Side-chain replacements in a minibinder against an ABM domain-containing protein

The target is an ABM domain-containing protein from Actinomycetes.

Target sequence: MDNHYVVIIPIEIDDESEDAYLAMWQDGAELMAAQPGFVRASMFRTVVPGSRFTLVTVAEWETAGHWAEAMNVCPMLAQRTAVVHASGYEAIRTVLPRSEKGGTRTAG

Starting binder sequence: SELEAFVANFEEQEALILEQLKISKAKAEKSGDPADARYYRTLQRFHPNFKAHGMVEYKRIYRKENGLTIEEHEALLAAQ

Predicted complex (target, then binder):
């Protein structure tokens, strides 16, 4: 299985800025989707009242190298406004549910 | 100030977008590939949304630094 490079982007934004930010995010995600090695991106909204980060992006790339090249080609996608301590991660432990049909391979 | 830093970053980011608009337009015209045309159209939508977000954020930071909206602040200055 794949051990994807995962970029996690916490966003500190108030309600009045959210709609414009999400519109920009959608188009930016579509630009990223045209880049080699892009796997998926999801925008999450908190369901917990009073959370500092009302939005969080999780973007997956096949490798850190693919992510780095995409940022080199499209540097404006490295948006810094409202972003707090974005970073890249790789899984170091994975727990899966018990397999029902012949072994599930565990990444890592 | 936070507002000055925001404006500098906004201008830098917009310059990158404008450069990418030129590059992607030329690529789409040269290749004739529908994927390149779609990329260019997506970037064309991204740019005004970037500006709309920037305007909203500019107003938020302005209010935070001044305690007033831009309109309220200008009204106070005009009253002097």
């Amino acid at each position: 299985m794949d051990n994807h490079y995962v970029v996690i982007i916490p966003i500190e934004i108030d309600d009045e800025s959210e709609d414009a930010y999400l519109a920009m995010w959608q188009d930016g995600a579509e630009l990223m989707a045209a880049q080699p090695g892009f796997v998926r991106a999801s925008m999450f909204r908190t369901v917990v009242p009073g959370s500092r980060f009302t939005l969080v992006t999780v973007a997956e790339w096949e490798t850190a190298g693919h992510w780095a090249e995409a940022m080199n080609v499209c540097p404006m996608l490295a948006q810094r406004t409202a972003v707090v301590h974005a970073s890249g991660y790789e899984a170091i432990r994975t727990v899966l549910p018990r397999s029902e049909k012949g072994g599930t391979r565990t990444a890592g | 100030s936070e507002l000055e830093a925001f404006v500098a970053n906004f201008e830098e980011q917009e310059a990158l977008i404008l450069e990418q608009l030129k590059i992607s337009k030329a690529k789409a015209e040269k290749s004739g590939d529908p994927a390149d045309a779609r990329y260019y159209r997506t970037l064309q939508r991204f740019h005004p949304n970037f500006k709309a977000h920037g305007m909203v954020e500019y107003k938020r930071i302005y209010r935070k630094e001044n305690g007033l909206t831009i309109e309220e602040h200008e009204a106070l200055l005009a009253a002097q």

All structures and outcomes described here are computed predictions, untested by experiment.

The first mutant combines N9Y and F46I, and its predicted affinity falls below that of the starting design. On binder helix 2, F46 lies against target M24, D27, G28 and L31; the smaller isoleucine gives up M24 and G28 and meets L77. On helix 1, Y9 gains a hydrogen bond to the backbone of target M76. The whole binder shifts, and either replacement could be responsible. The starting design remains the current lead.

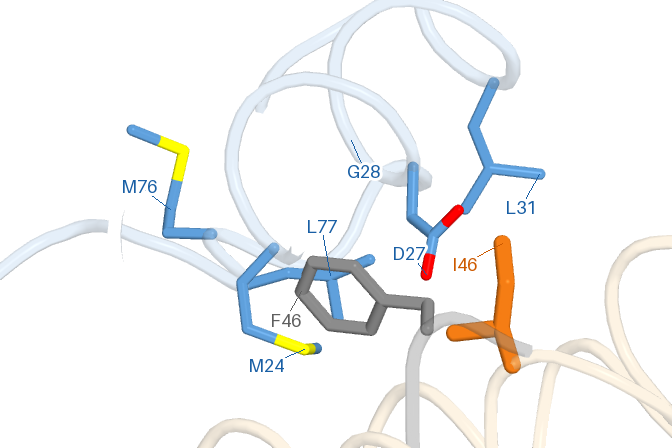
Binder F46I, with the old side chain in gray, the new one in orange, and target residues including M24, D27, L31 and L77 in blue. In every panel, a dashed line is a polar contact in that particular model; the discussion ignores those that don't recur across predictions.

Following Q20F and H53L, modelled affinity decreases sharply. In the current lead, Q20 on helix 1 hydrogen-bonds to the backbone of target V73, and H53 on helix 2 rests against target A20, Y21 and M24. Phenylalanine cannot supply that hydrogen bond, but the mutant cannot be placed reliably on the target, so the cause stays uncertain.

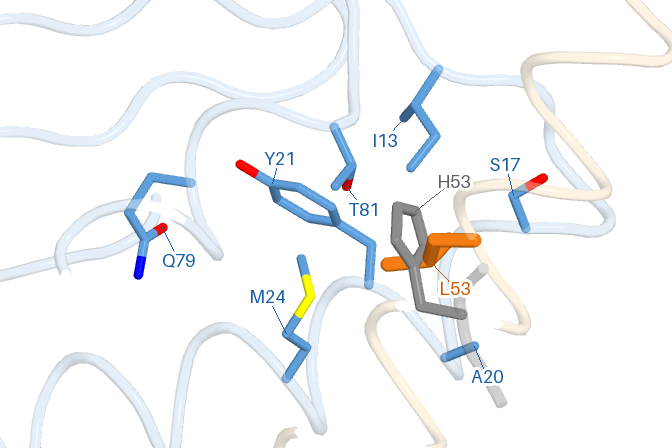
Binder H53L near target A20, Y21 and M24.

When I17V is introduced into helix 1, predicted binding is essentially unchanged. Valine touches target M76 as isoleucine does, suggesting that the extra carbon adds little. The current lead keeps I17.

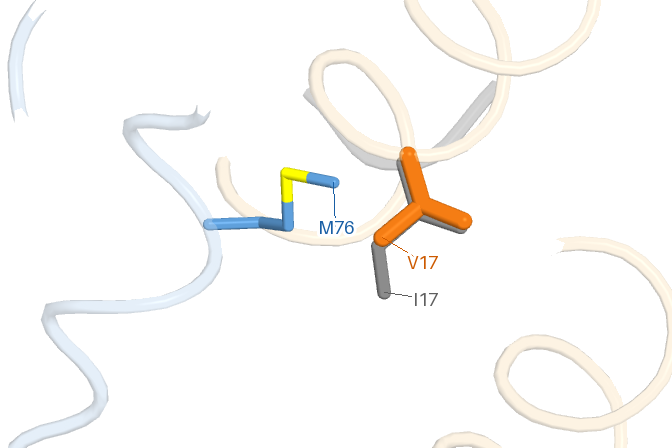
Binder I17V beside target M76.

Set against the current lead, the T42I mutant is predicted to bind more tightly. Threonine at this helix 2 position contacts target D27 and L31. Isoleucine keeps both and adds E30, while binder R45 settles against target D27. A larger nonpolar group probably better suits the leucine and the carbon stems of the acidic residues. T42I is carried forward.

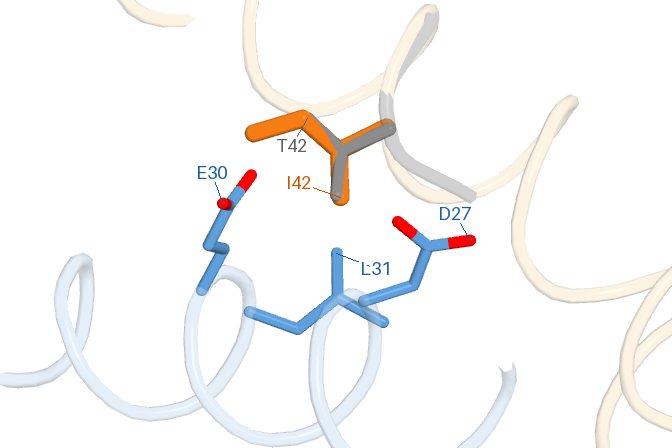
Binder T42I with target D27, E30 and L31.

If H53F is applied next, binding is expected to go up. Phenylalanine retains the histidine's contacts with target A20, Y21 and M24 and extends to I13 and T81, although binder N49 parts from target M24. This largely hydrophobic patch appears to prefer the less polar ring. H53F joins T42I in the current lead.

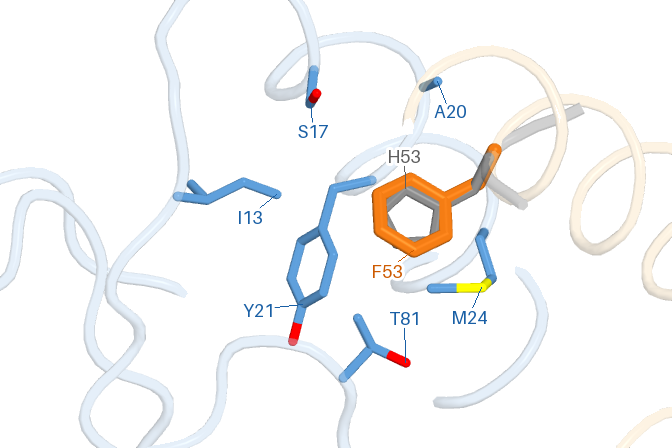
Binder H53F among target I13, A20, Y21, M24 and T81.

Put simply, Q13M leaves the modelled binder holding on about as before. Glutamine on helix 1 only grazes target P75, M76 and Q79, whereas methionine lies against Q79 and T81, and binder N9 gains a hydrogen bond to the backbone of target R80. These contacts bring no evident benefit, and the current lead is unchanged.

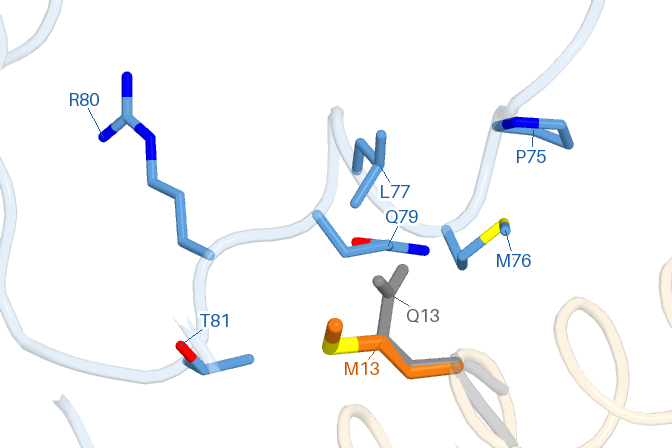
Binder Q13M near target M76, Q79, R80 and T81.

Predicted affinity for the mutant carrying Q13V and E57D goes down. Valine makes contact with target M76 and Q79, but the shorter aspartate on helix 2 loses the hydrogen bond from E57 to target S17. Nearby, binder F53 leaves target T81, and binder R60 leaves target D14 and E16. Loosening at this end of the helix is a plausible cause, though neither replacement is tested alone.

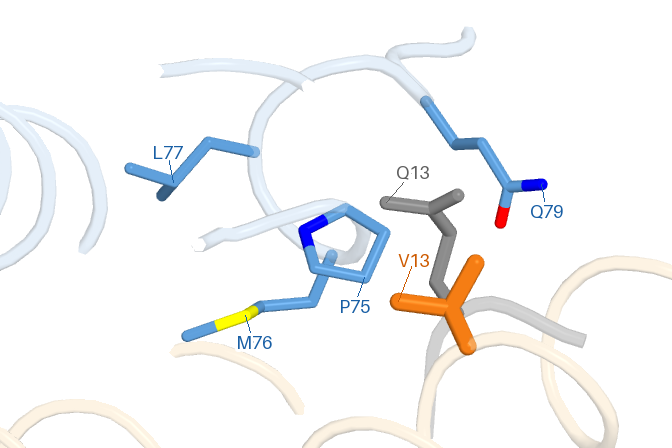
Binder Q13V with target P75, M76, L77 and Q79.

Computed affinity following F53R decreases greatly relative to the current lead. Arginine still touches target Y21 and M24 but loses I13, A20 and T81. The salt bridge to target E30 also passes from binder R45 to R38. A flexible, charged side chain is probably costly to bury where the phenyl ring sat.

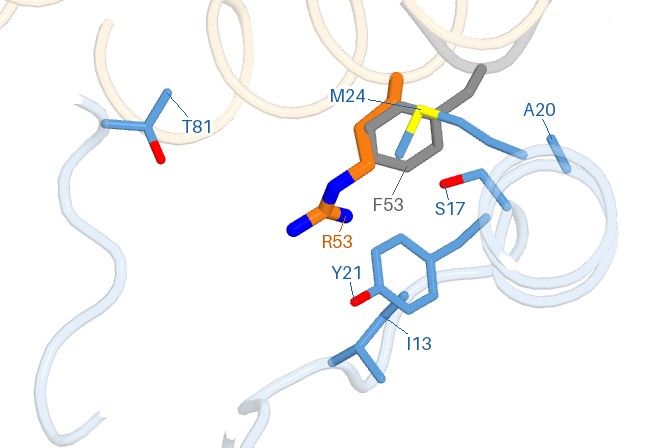
Binder F53R among target I13, A20, Y21, M24 and T81.

When F46Y and F53I are introduced together, predicted binding is much weakened. Y46 trades target L31 for L77, binder L43 also loses target L31, and I53 falls short of target I13 and T81. The added hydroxyl may fit poorly at one site, or the branched chain may be a poor substitute for a ring at the other; this mutant cannot separate the two.

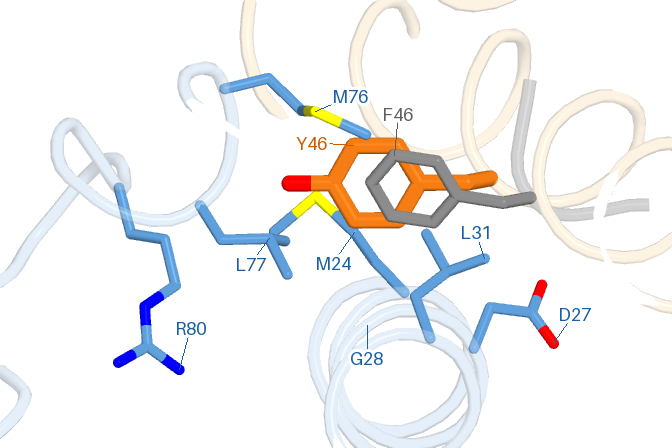
Binder F46Y with target M24, D27, G28, L31 and L77.

Compared with the current lead, the mutant with I42H and F53H is modelled to bind far more weakly. H42 hydrogen-bonds to target D27 and H53 to target T81, but position 53 loses target I13, and binder R45 loses its salt bridge to target E30. In keeping with the earlier single replacements, polar bonds seem not to repay the loss of nonpolar surface here.

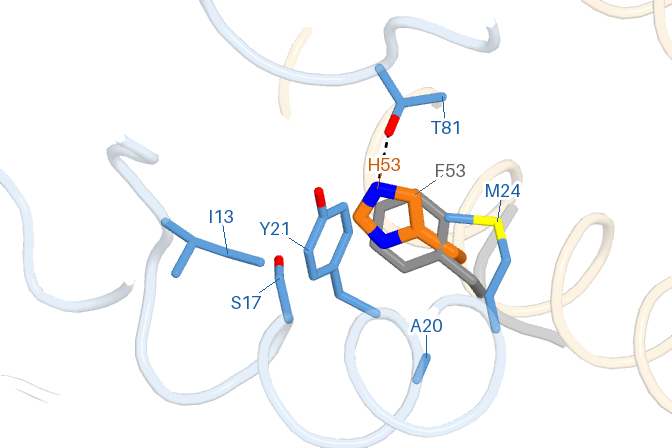
Binder F53H near target I13, Y21, M24 and T81.

With F53Y applied, binding is expected to stay about level. Tyrosine covers target A20, Y21 and M24 without the phenylalanine's contacts to I13 and T81. Those outer contacts therefore look dispensable, and the useful feature may be a six-membered aromatic ring over the middle of the patch. The current lead retains F53.

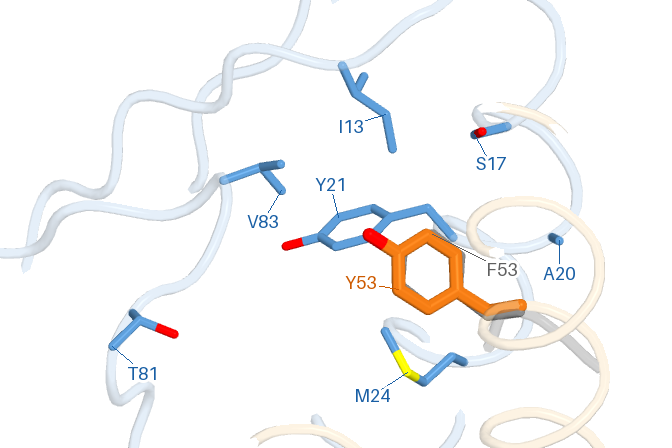
Binder F53Y among target I13, A20, Y21, M24 and T81.

Together, Q13F and Y39L leave the binder's predicted grip much as it was. F13 rests on target M76 and Q79, while on helix 2, L39 keeps the tyrosine's contact with target A34 but loses L31. A gain may offset a loss, or both may matter little. Neither replacement is kept.

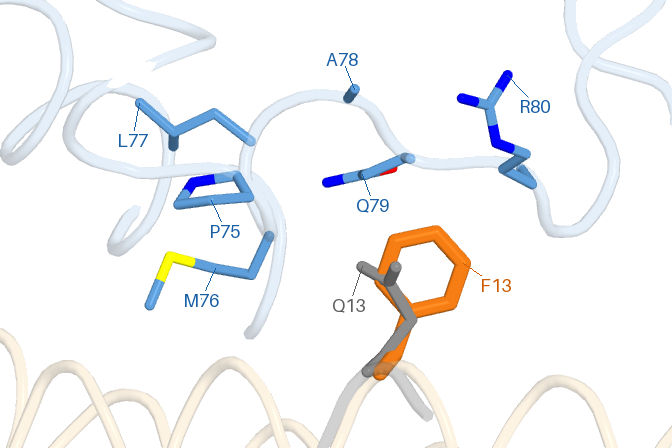
Binder Q13F beside target P75, M76 and Q79.

Predicted affinity for the mutant pairing V56N with R63K drops steeply. Both lie on helix 2. Asparagine touches target S17 as valine does, but lysine fails to maintain the arginine's salt bridge to target E16, and binder R60 also loses touch with that glutamate. Release of E16 could explain the drop, although added polarity at binder position 56 may contribute.

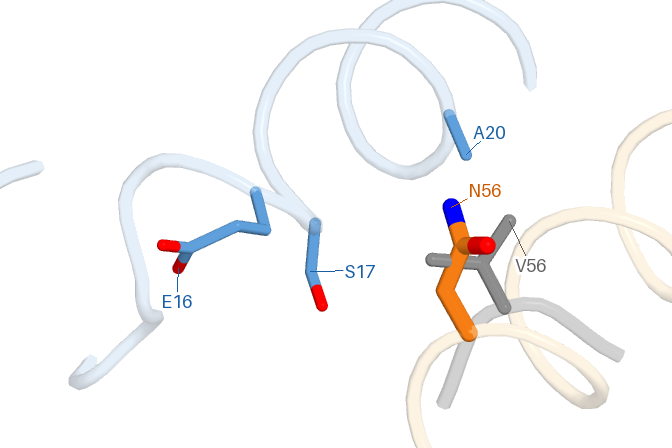
Binder V56N with target E16, S17 and A20.

Following R60K on helix 2, computed affinity is roughly maintained. Arginine lies against target D14 and E16; lysine stays on E16, forms a salt bridge with D14 and hydrogen-bonds to S17. The new polar bonds may do little more than replace bonds to water. The current lead keeps R60.

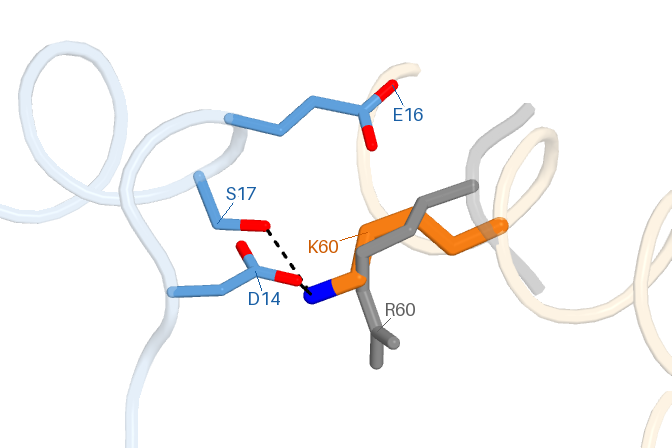
Binder R60K near target D14, E16 and S17.

When F50Q and R63P are introduced into helix 2, modelled binding is severely weakened. Glutamine still meets target M24, but with a polar side chain in place of a ring. Proline removes the salt bridge to target E16 and may distort the helix. The binder shifts on the target, and the loss cannot be assigned to either replacement alone.

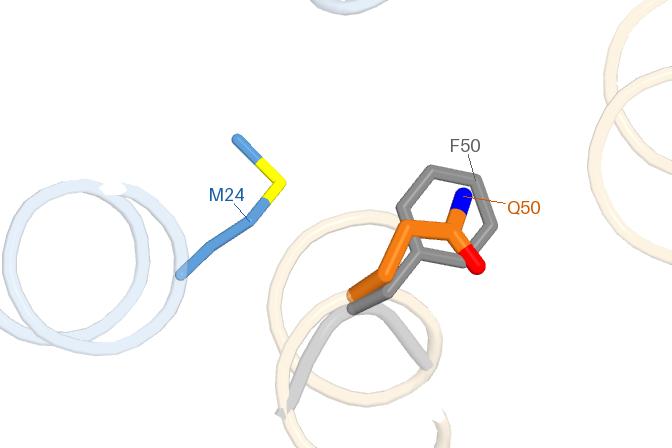
Binder F50Q beside target M24.

Against the current lead, the mutant combining Q13M and G54Y is predicted to bind more tightly. M13 contacts target Q79. On helix 2, where glycine made no lasting contact, Y54 also lies against target Q79 and hydrogen-bonds to T81. Since Q13M alone made little difference, the gain probably comes from tyrosine filling unused space, perhaps with help from the methionine. Both replacements are carried forward.

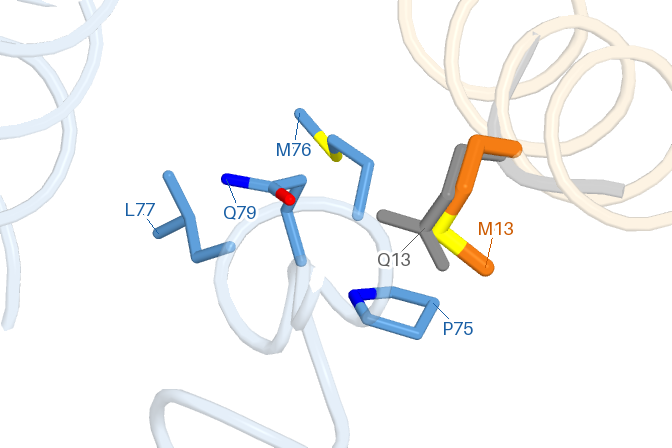
Binder Q13M with target P75, M76, L77 and Q79.

If F46M and A52D are applied, binding is expected to go down. Methionine keeps target D27, L31 and M76 but loses M24, G28 and the backbone hydrogen bond with D27. Binder F53 and Y54 also let go of target T81. Position 52 on helix 2 only brushes target A20 before and after, so the missing ring is the likelier cause, though the added charge cannot be excluded. Neither replacement is adopted.

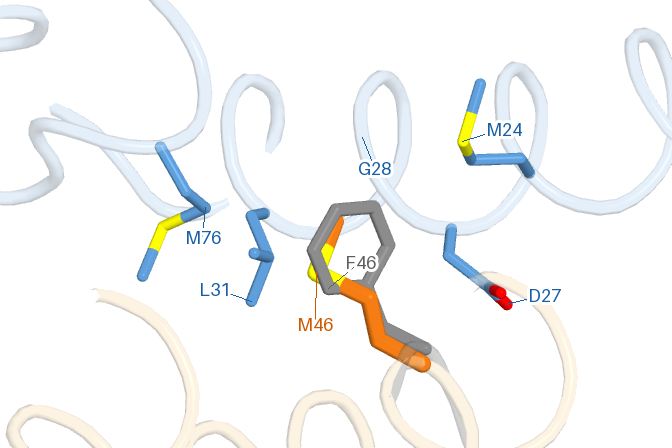
Binder F46M among target M24, D27, G28, L31 and M76.

The best design overall carries Q13M, T42I, H53F and G54Y. Its interface is modelled with confidence, and it is predicted to bind far better than the starting design.

Final binder sequence: SELEAFVANFEEMEALILEQLKISKAKAEKSGDPADARYYRILQRFHPNFKAFYMVEYKRIYRKENGLTIEEHEALLAAQ

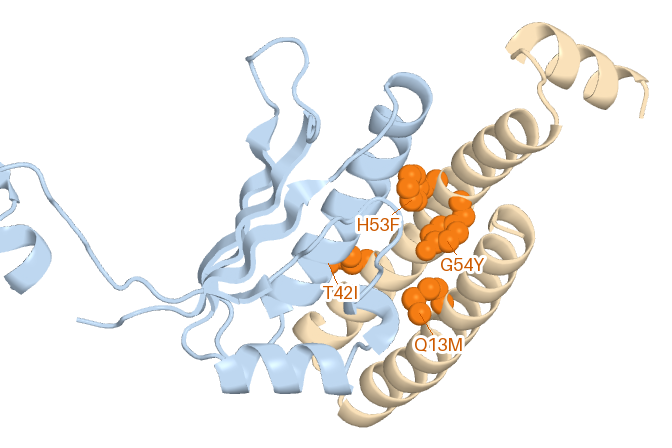
The final complex, with the target in pale blue, the binder in pale orange, and side chains that differ from the start as orange spheres.

Against this target, the predictions favor a binder whose helix 2 lays nonpolar side chains along target A20, Y21, M24 and L31. That means phenylalanine or tyrosine at binder position 53 and isoleucine at 42, with F46 and F50 retained. Tyrosine at 54, accompanied by M13, extends the interface at target Q79 and T81. Polar contacts border this core: binder R45 pairs with target D27 and E30, binder E57 with target S17, binder R63 with target E16, and binder Q20 with the backbone of target V73. Binder position 60 accepts arginine or lysine, and position 17 isoleucine or valine.

The predictions argue most clearly against arginine or histidine at binder position 53. They also discourage replacing F46, F50 or R63, shortening E57, removing Q20, or placing an aliphatic residue at 53, although that evidence comes only from paired replacements. Extra hydrogen bonds and salt bridges do not by themselves ensure tighter predicted binding.